Side-chain edits in a minibinder against a fimbrial-type adhesion domain

The binder covers a surface made mostly of loops, where small residues and exposed backbone lie among aromatic and positively charged side chains. This surface belongs to a fimbrial-type adhesion domain-containing protein from Enterobacteriaceae. All structures here are predicted, and the binding outcomes are computed from them rather than measured.

Target sequence: MRSNILCGIGMLLAASAVQAHDGRVYVSGTITDNTCSLSPGSENINVSMGAVSQRQFYRVGDGSAWQSFAIDLQNCGSTASGVTVSFSGAADSRNMDLLALTAGESDASGIGIALYDLNKTLIPLGQKSDVTTLSPGQASAHLQFYARYLADGGVVATGDANASATFILAYE

Starting minibinder, 69 residues: DNELDYAELESEDGSLQVKIYYYPDEDSYDAFLYDPSGYIEIELTEEQAKEILKLFIKLGFKIDKLKRR

Co-folded model of the target and the binder:
Amino acid sequence: MRSNILCGIGMLLAASAVQAHDGRVYVSGTITDNTCSLSPGSENINVSMGAVSQRQFYRVGDGSAWQSFAIDLQNCGSTASGVTVSFSGAADSRNMDLLALTAGESDASGIGIALYDLNKTLIPLGQKSDVTTLSPGQASAHLQFYARYLADGGVVATGDANASATFILAYE
Amino acid sequence: DNELDYAELESEDGSLQVKIYYYPDEDSYDAFLYDPSGYIEIELTEEQAKEILKLFIKLGFKIDKLKRR
Repeated sequence: MRSNILCGIGMLLAASAVQAHDGRVYVSGTITDNTCSLSPGSENINVSMGAVSQRQFYRVGDGSAWQSFAIDLQNCGSTASGVTVSFSGAADSRNMDLLALTAGESDASGIGIALYDLNKTLIPLGQKSDVTTLSPGQASAHLQFYARYLADGGVVATGDANASATFILAYE
Repeated sequence: DNELDYAELESEDGSLQVKIYYYPDEDSYDAFLYDPSGYIEIELTEEQAKEILKLFIKLGFKIDKLKRR
């Protein structure tokens, strides 16, 4: 019986895993100079983090599945040669590189939100990413990022796990 | 002798993800298999963990992390 305990009665293990809370990360931002415009969809980004279980966070630095998101730029002028991104928000109390879960809106503990560039290199909260090159005449750019929950060394407890960050673009 | 500690893999477009973790206190492995709707968790023996890893590599999944213990 492949279902067995797992899903003989409609995916028992999957149901228990799906009962884990879904979190969302809200990312918003502005451009501090007008070299490019934000695409409308990138002014407010809602990243669905998916369901997780405690066992995914066995050791410090264990993380959930990667969740992709992007900041799309348009109407770029020809004068910029590169762009960096920094994310700001409340820092996780055990690991200041991570975005903290929103107090009062999150029941989960022992995890923070890690933000990564397209190469899955951590972008510490409040620090600039590596420069994304803008070629001469490039009118648009797609800045690819990833988010995931990451164990911070605290006791991991399940619950709502939401967070908010803002981003700041800087041109070179 | 270099047994798997953990592996994280994903399909080329990232829509399917696999995580295989060793749990020293249980001397066992779990696999977490993700798609956009959720995940499943499967307890594995060491031999099964090796075979699952080989399978996903043969399927062309990208390796994001791989460590042996």

Each variant is made from the reference, meaning the best design so far, and replaces it only by ranking higher. The starting design is the first reference.

Asp30→Val edits a residue in binder strand 3 that forms a salt bridge with target Arg55. The variant is predicted to roughly match the reference. It cannot be placed on the target with confidence, so the valine's contacts are unknown.

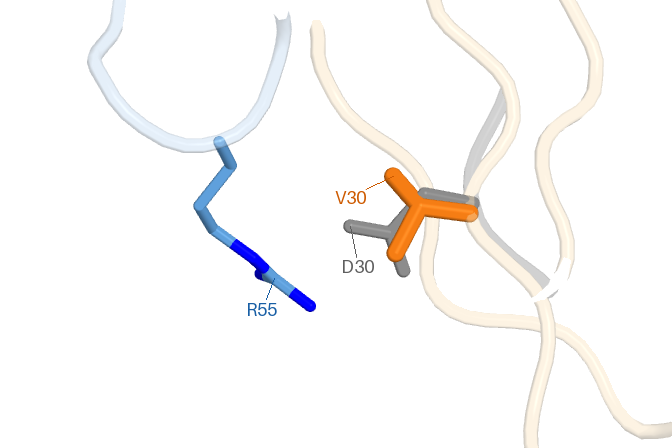
Asp30→Val beside target Arg55, with the old side chain in gray, the new one in orange and the target in blue. Only one of the repeated predictions is pictured each time, with dashes for its possible hydrogen bonds; the text goes by what most predictions agree on, which may be fewer bonds.

Gln17→Val alters strand 2, where the glutamine lies against target Ala65 and Trp66 and hydrogen-bonds to the Trp66 backbone. The modelled grip loosens. No reliable pose emerges, but a valine side chain cannot make that hydrogen bond, which may explain the loss.

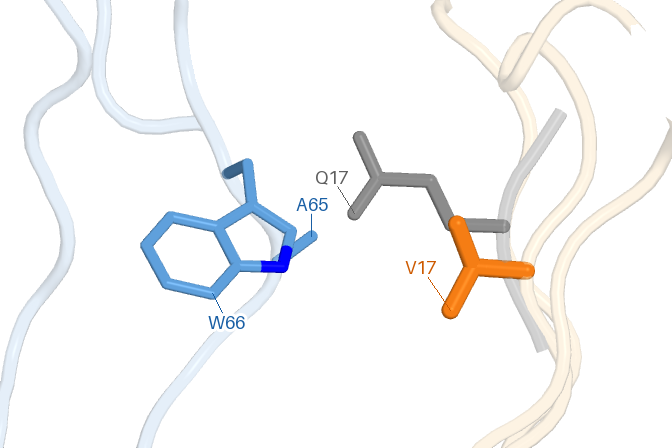
Gln17→Val with target Ala65 and Trp66.

Asp30→Tyr puts an aromatic ring in place of the carboxylate paired with target Arg55. This variant is expected to bind about as avidly as the reference. The tyrosine rests against Arg55, and binder Glu41 gains a hydrogen bond to target Ser53. Either these contacts compensate for the salt bridge, or it contributes little.

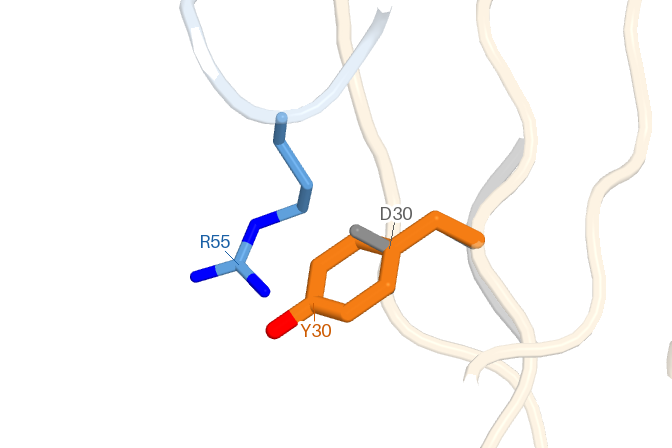
Asp30→Tyr with target Arg55.

Tyr39→Leu changes a strand 4 residue that sits against target Ala51 and Val52. The variant is predicted to outperform the reference by a wide margin and takes its place. Leucine keeps both contacts and adds target Ser53, to which binder Glu41 now hydrogen-bonds. The bond to the target Gly63 backbone passes from binder Lys19 to Tyr21. A smaller aliphatic side chain probably lets the binder settle better against this loop.

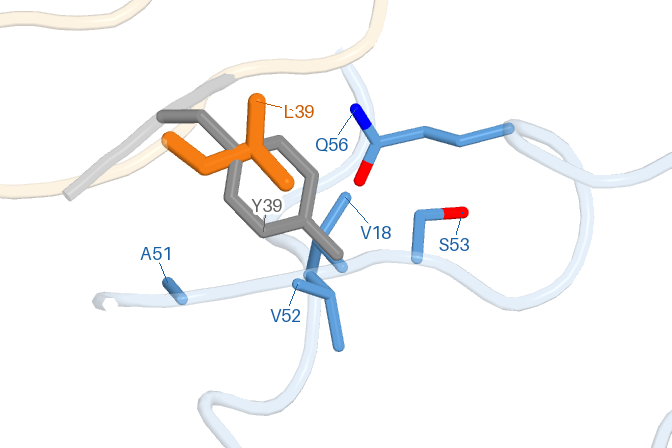
Tyr39→Leu with target Ala51, Val52 and Ser53, the old binder superimposed on the new pose.

Lys19→Gln removes a positive charge from strand 2, where the lysine touches target Ser64, bonds to its backbone and lies near target Arg148. The predicted grip tightens, and the edit joins Leu39 in the reference. Glutamine hydrogen-bonds to target Gln56 and the backbones of Gly63 and Ser64. Binder Tyr34 switches its hydrogen bond from target Gln56 to Gln67, and binder Asp64 loses one to target Trp66. The neutral amide likely helps by relieving repulsion from Arg148 while satisfying nearby polar groups.

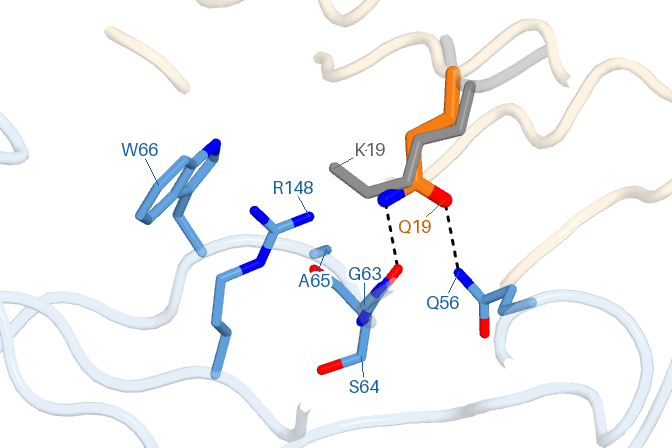
Lys19→Gln with target Gln56, Gly63, Ser64 and Arg148.

Gln17→Trp replaces the glutamine that touches target Ala65 and bonds to the Trp66 backbone. The variant is expected to bind less avidly than the reference. The pose shifts, leaving tryptophan against target Ser64 and Ala65 without that bond. Binder Gln19 loses its bond to target Ser64, and binder Tyr21 trades target Gln56 and Gly63 for Tyr58 and Arg59. Together with the valine result, this suggests that hydrophobic contact cannot substitute for the glutamine's hydrogen bond.

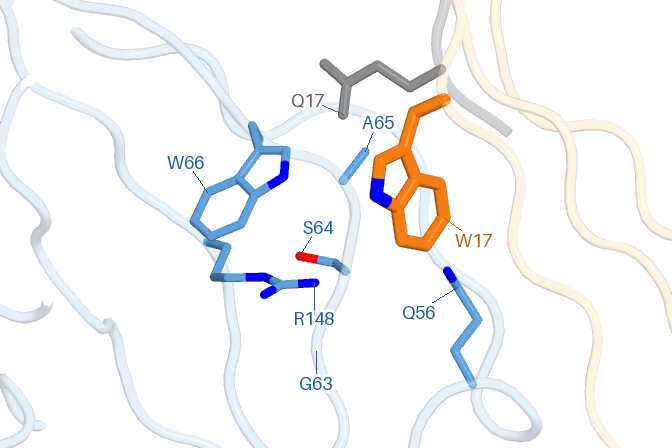
Gln17→Trp with target Ser64, Ala65 and Trp66.

Tyr21→Trp enlarges a strand 2 residue that contacts target Gln56 and Asp62 and bonds to the Gly63 backbone. Its computed standing is about level with the reference. Tryptophan keeps the packing and bonds to the Gln56 backbone instead, apparently an even exchange.

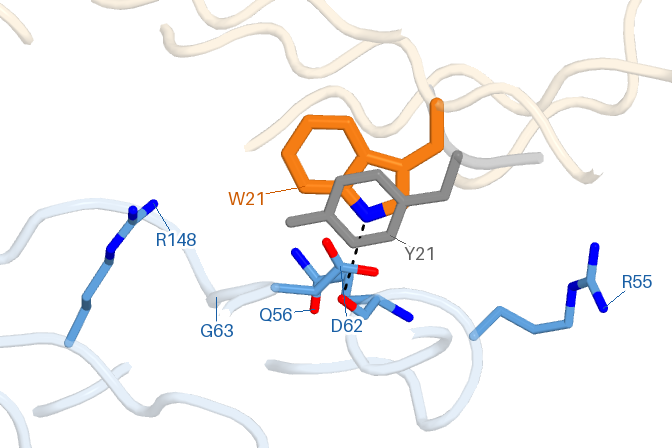
Tyr21→Trp with target Gln56, Asp62 and Gly63.

Ile42→Leu alters a strand 4 residue that only grazes target Met11 and Ala15. The modelled grip stays much as it was. Leucine rests on Ala15, outside the main site, where so conservative a change probably matters little.

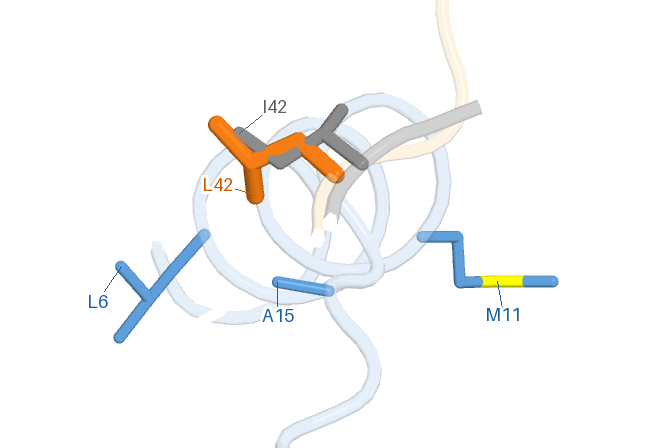
Ile42→Leu with target Leu6, Met11 and Ala15.

Leu39→Tyr restores the original ring where leucine meets target Ala51, Val52 and Ser53. The variant is expected to bind far less avidly than the reference, so leucine stays. Tyrosine touches the same residues, but binder Gln19 loses its bond to target Gly63, binder Tyr21 leaves target Gln56, and binder Tyr34 bonds to target Gln56 again in place of Gln67. The bulkier ring seems to change how the neighbouring strands seat.

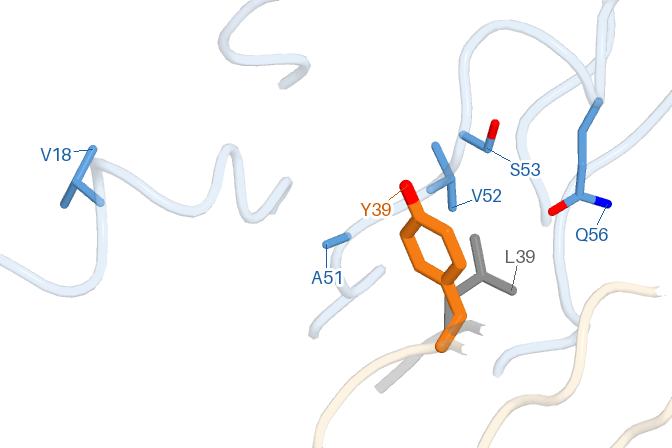
Leu39→Tyr with target Ala51, Val52 and Ser53.

Tyr21→Met removes the ring lying on target Gln56 and Asp62, along with the hydroxyl bonded to Gly63. The variant is predicted to outperform the reference and is carried forward. Methionine keeps both packing partners without a hydrogen bond, and binder Gln19 loses its bond to target Ser64. The contacts alone do not explain the gain, though a flexible chain may fit here better than either aromatic ring.

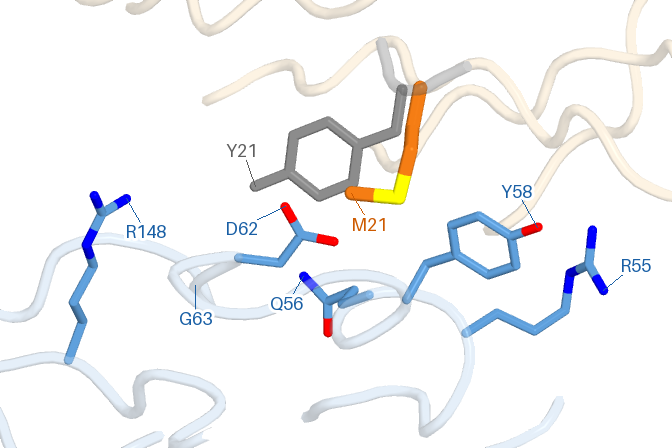
Tyr21→Met with target Gln56, Asp62 and Gly63.

Tyr34→Thr shortens a strand 3 residue that covers target Gly50, Ala65 and Gln67 and hydrogen-bonds to Gln67. The predicted grip is essentially unchanged. Threonine reaches only Ala65, which suggests that the ring's other contacts bring little net benefit.

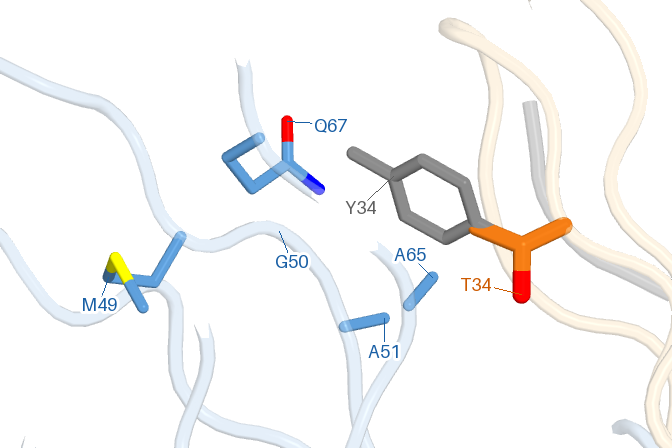
Tyr34→Thr with target Gly50, Ala65 and Gln67.

Glu43→Lys reverses the charge of a strand 4 residue with no lasting target contact. The variant is expected to bind about as avidly as the reference. Lysine comes near the similarly charged target Arg55, but solvent may screen the repulsion.

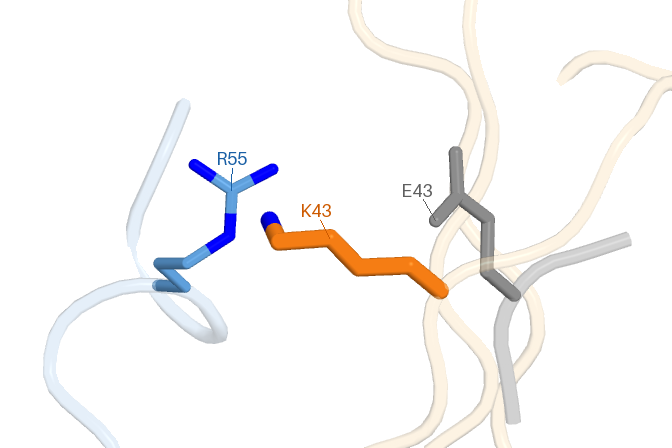
Glu43→Lys with target Arg55.

Leu33→Phe edits a strand 3 residue that does not consistently meet the target. In the prediction, the variant roughly matches the reference. Phenylalanine finds no regular partner on the target either, presumably because the position lies outside the interface.

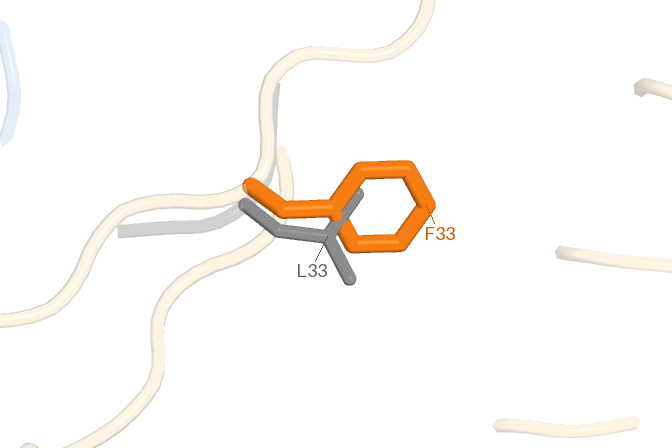
Leu33→Phe, with no target residue near enough to draw.

Pro24→Val alters a binder loop where proline leans on target Tyr58. The computed grip remains about the same. The binder backbone at Val24 and Asp25 now hydrogen-bonds to Tyr58, while binder Tyr34 loses its packing against target Gln67. Added loop flexibility may offset the new bonds.

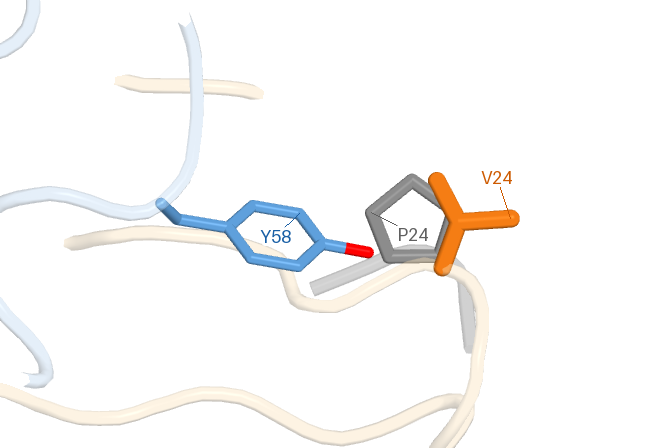
Pro24→Val with target Tyr58.

Asp64→Trp replaces a strand 5 carboxylate that forms a salt bridge with target Lys120. The variant is expected to bind with much the same avidity as the reference. The binder shifts and tryptophan lies against Lys120, so packing may make up for the lost charge pair.

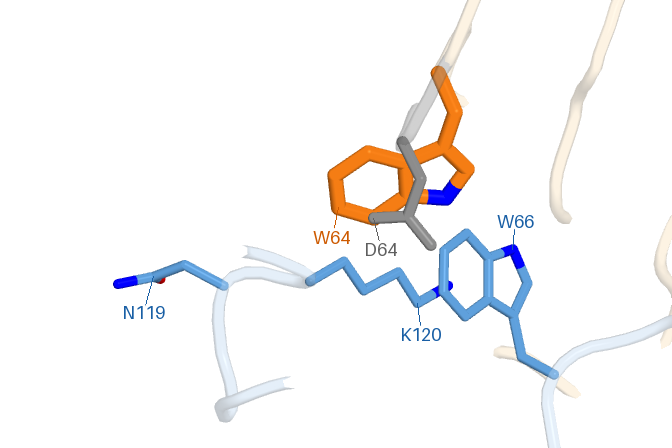
Asp64→Trp with target Trp66, Asn119 and Lys120.

The best design overall carries Lys19→Gln + Tyr21→Met + Tyr39→Leu. It is predicted to bind far better than the starting design, and its interface is modelled with confidence.

Final sequence: DNELDYAELESEDGSLQVQIMYYPDEDSYDAFLYDPSGLIEIELTEEQAKEILKLFIKLGFKIDKLKRR

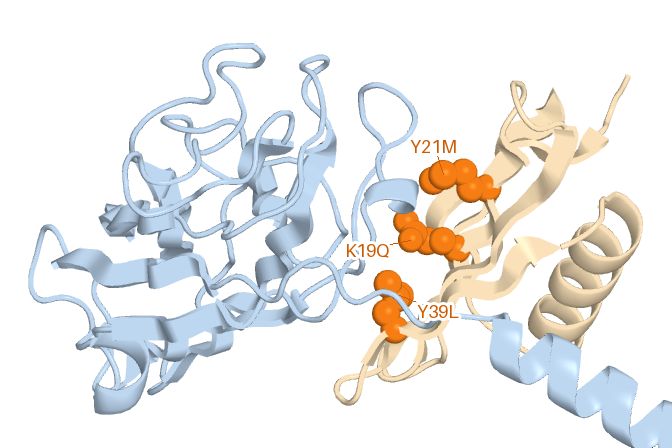
The final complex, with the target in pale blue, the binder in pale orange and the side chains that differ from the start as orange spheres.

Against this target, the predictions favor a binder whose strands present moderately sized side chains to the loops. Binder position 39 has the largest effect, with leucine strongly preferred to tyrosine against target Ala51, Val52 and Ser53. At binder position 21, methionine does better than tyrosine or tryptophan against target Gln56 and Asp62. Glutamine is favored at binder positions 17 and 19, where its amide reaches the target backbone at Trp66 and Gly63, respectively.

Around this centre, binder Tyr23 and Phe32 lie against the target helix containing Arg55, and acidic residues meet the target's positive charges. Binder Asp5 pairs with target Arg59, Glu8 with Arg148, Glu10 and Asp64 with Lys120, and Glu26, Asp30 and Glu41 with Arg55. Of these binder residues only Asp30 and Asp64 are tested, and both appear replaceable. The edits at binder positions 24, 33, 34, 42 and 43 also make little predicted difference. The predictions favor avoiding tyrosine at binder position 39, aromatic rings at 21, a lysine at 19 beside target Arg148, and hydrophobic replacements that give up the hydrogen bond of Gln17.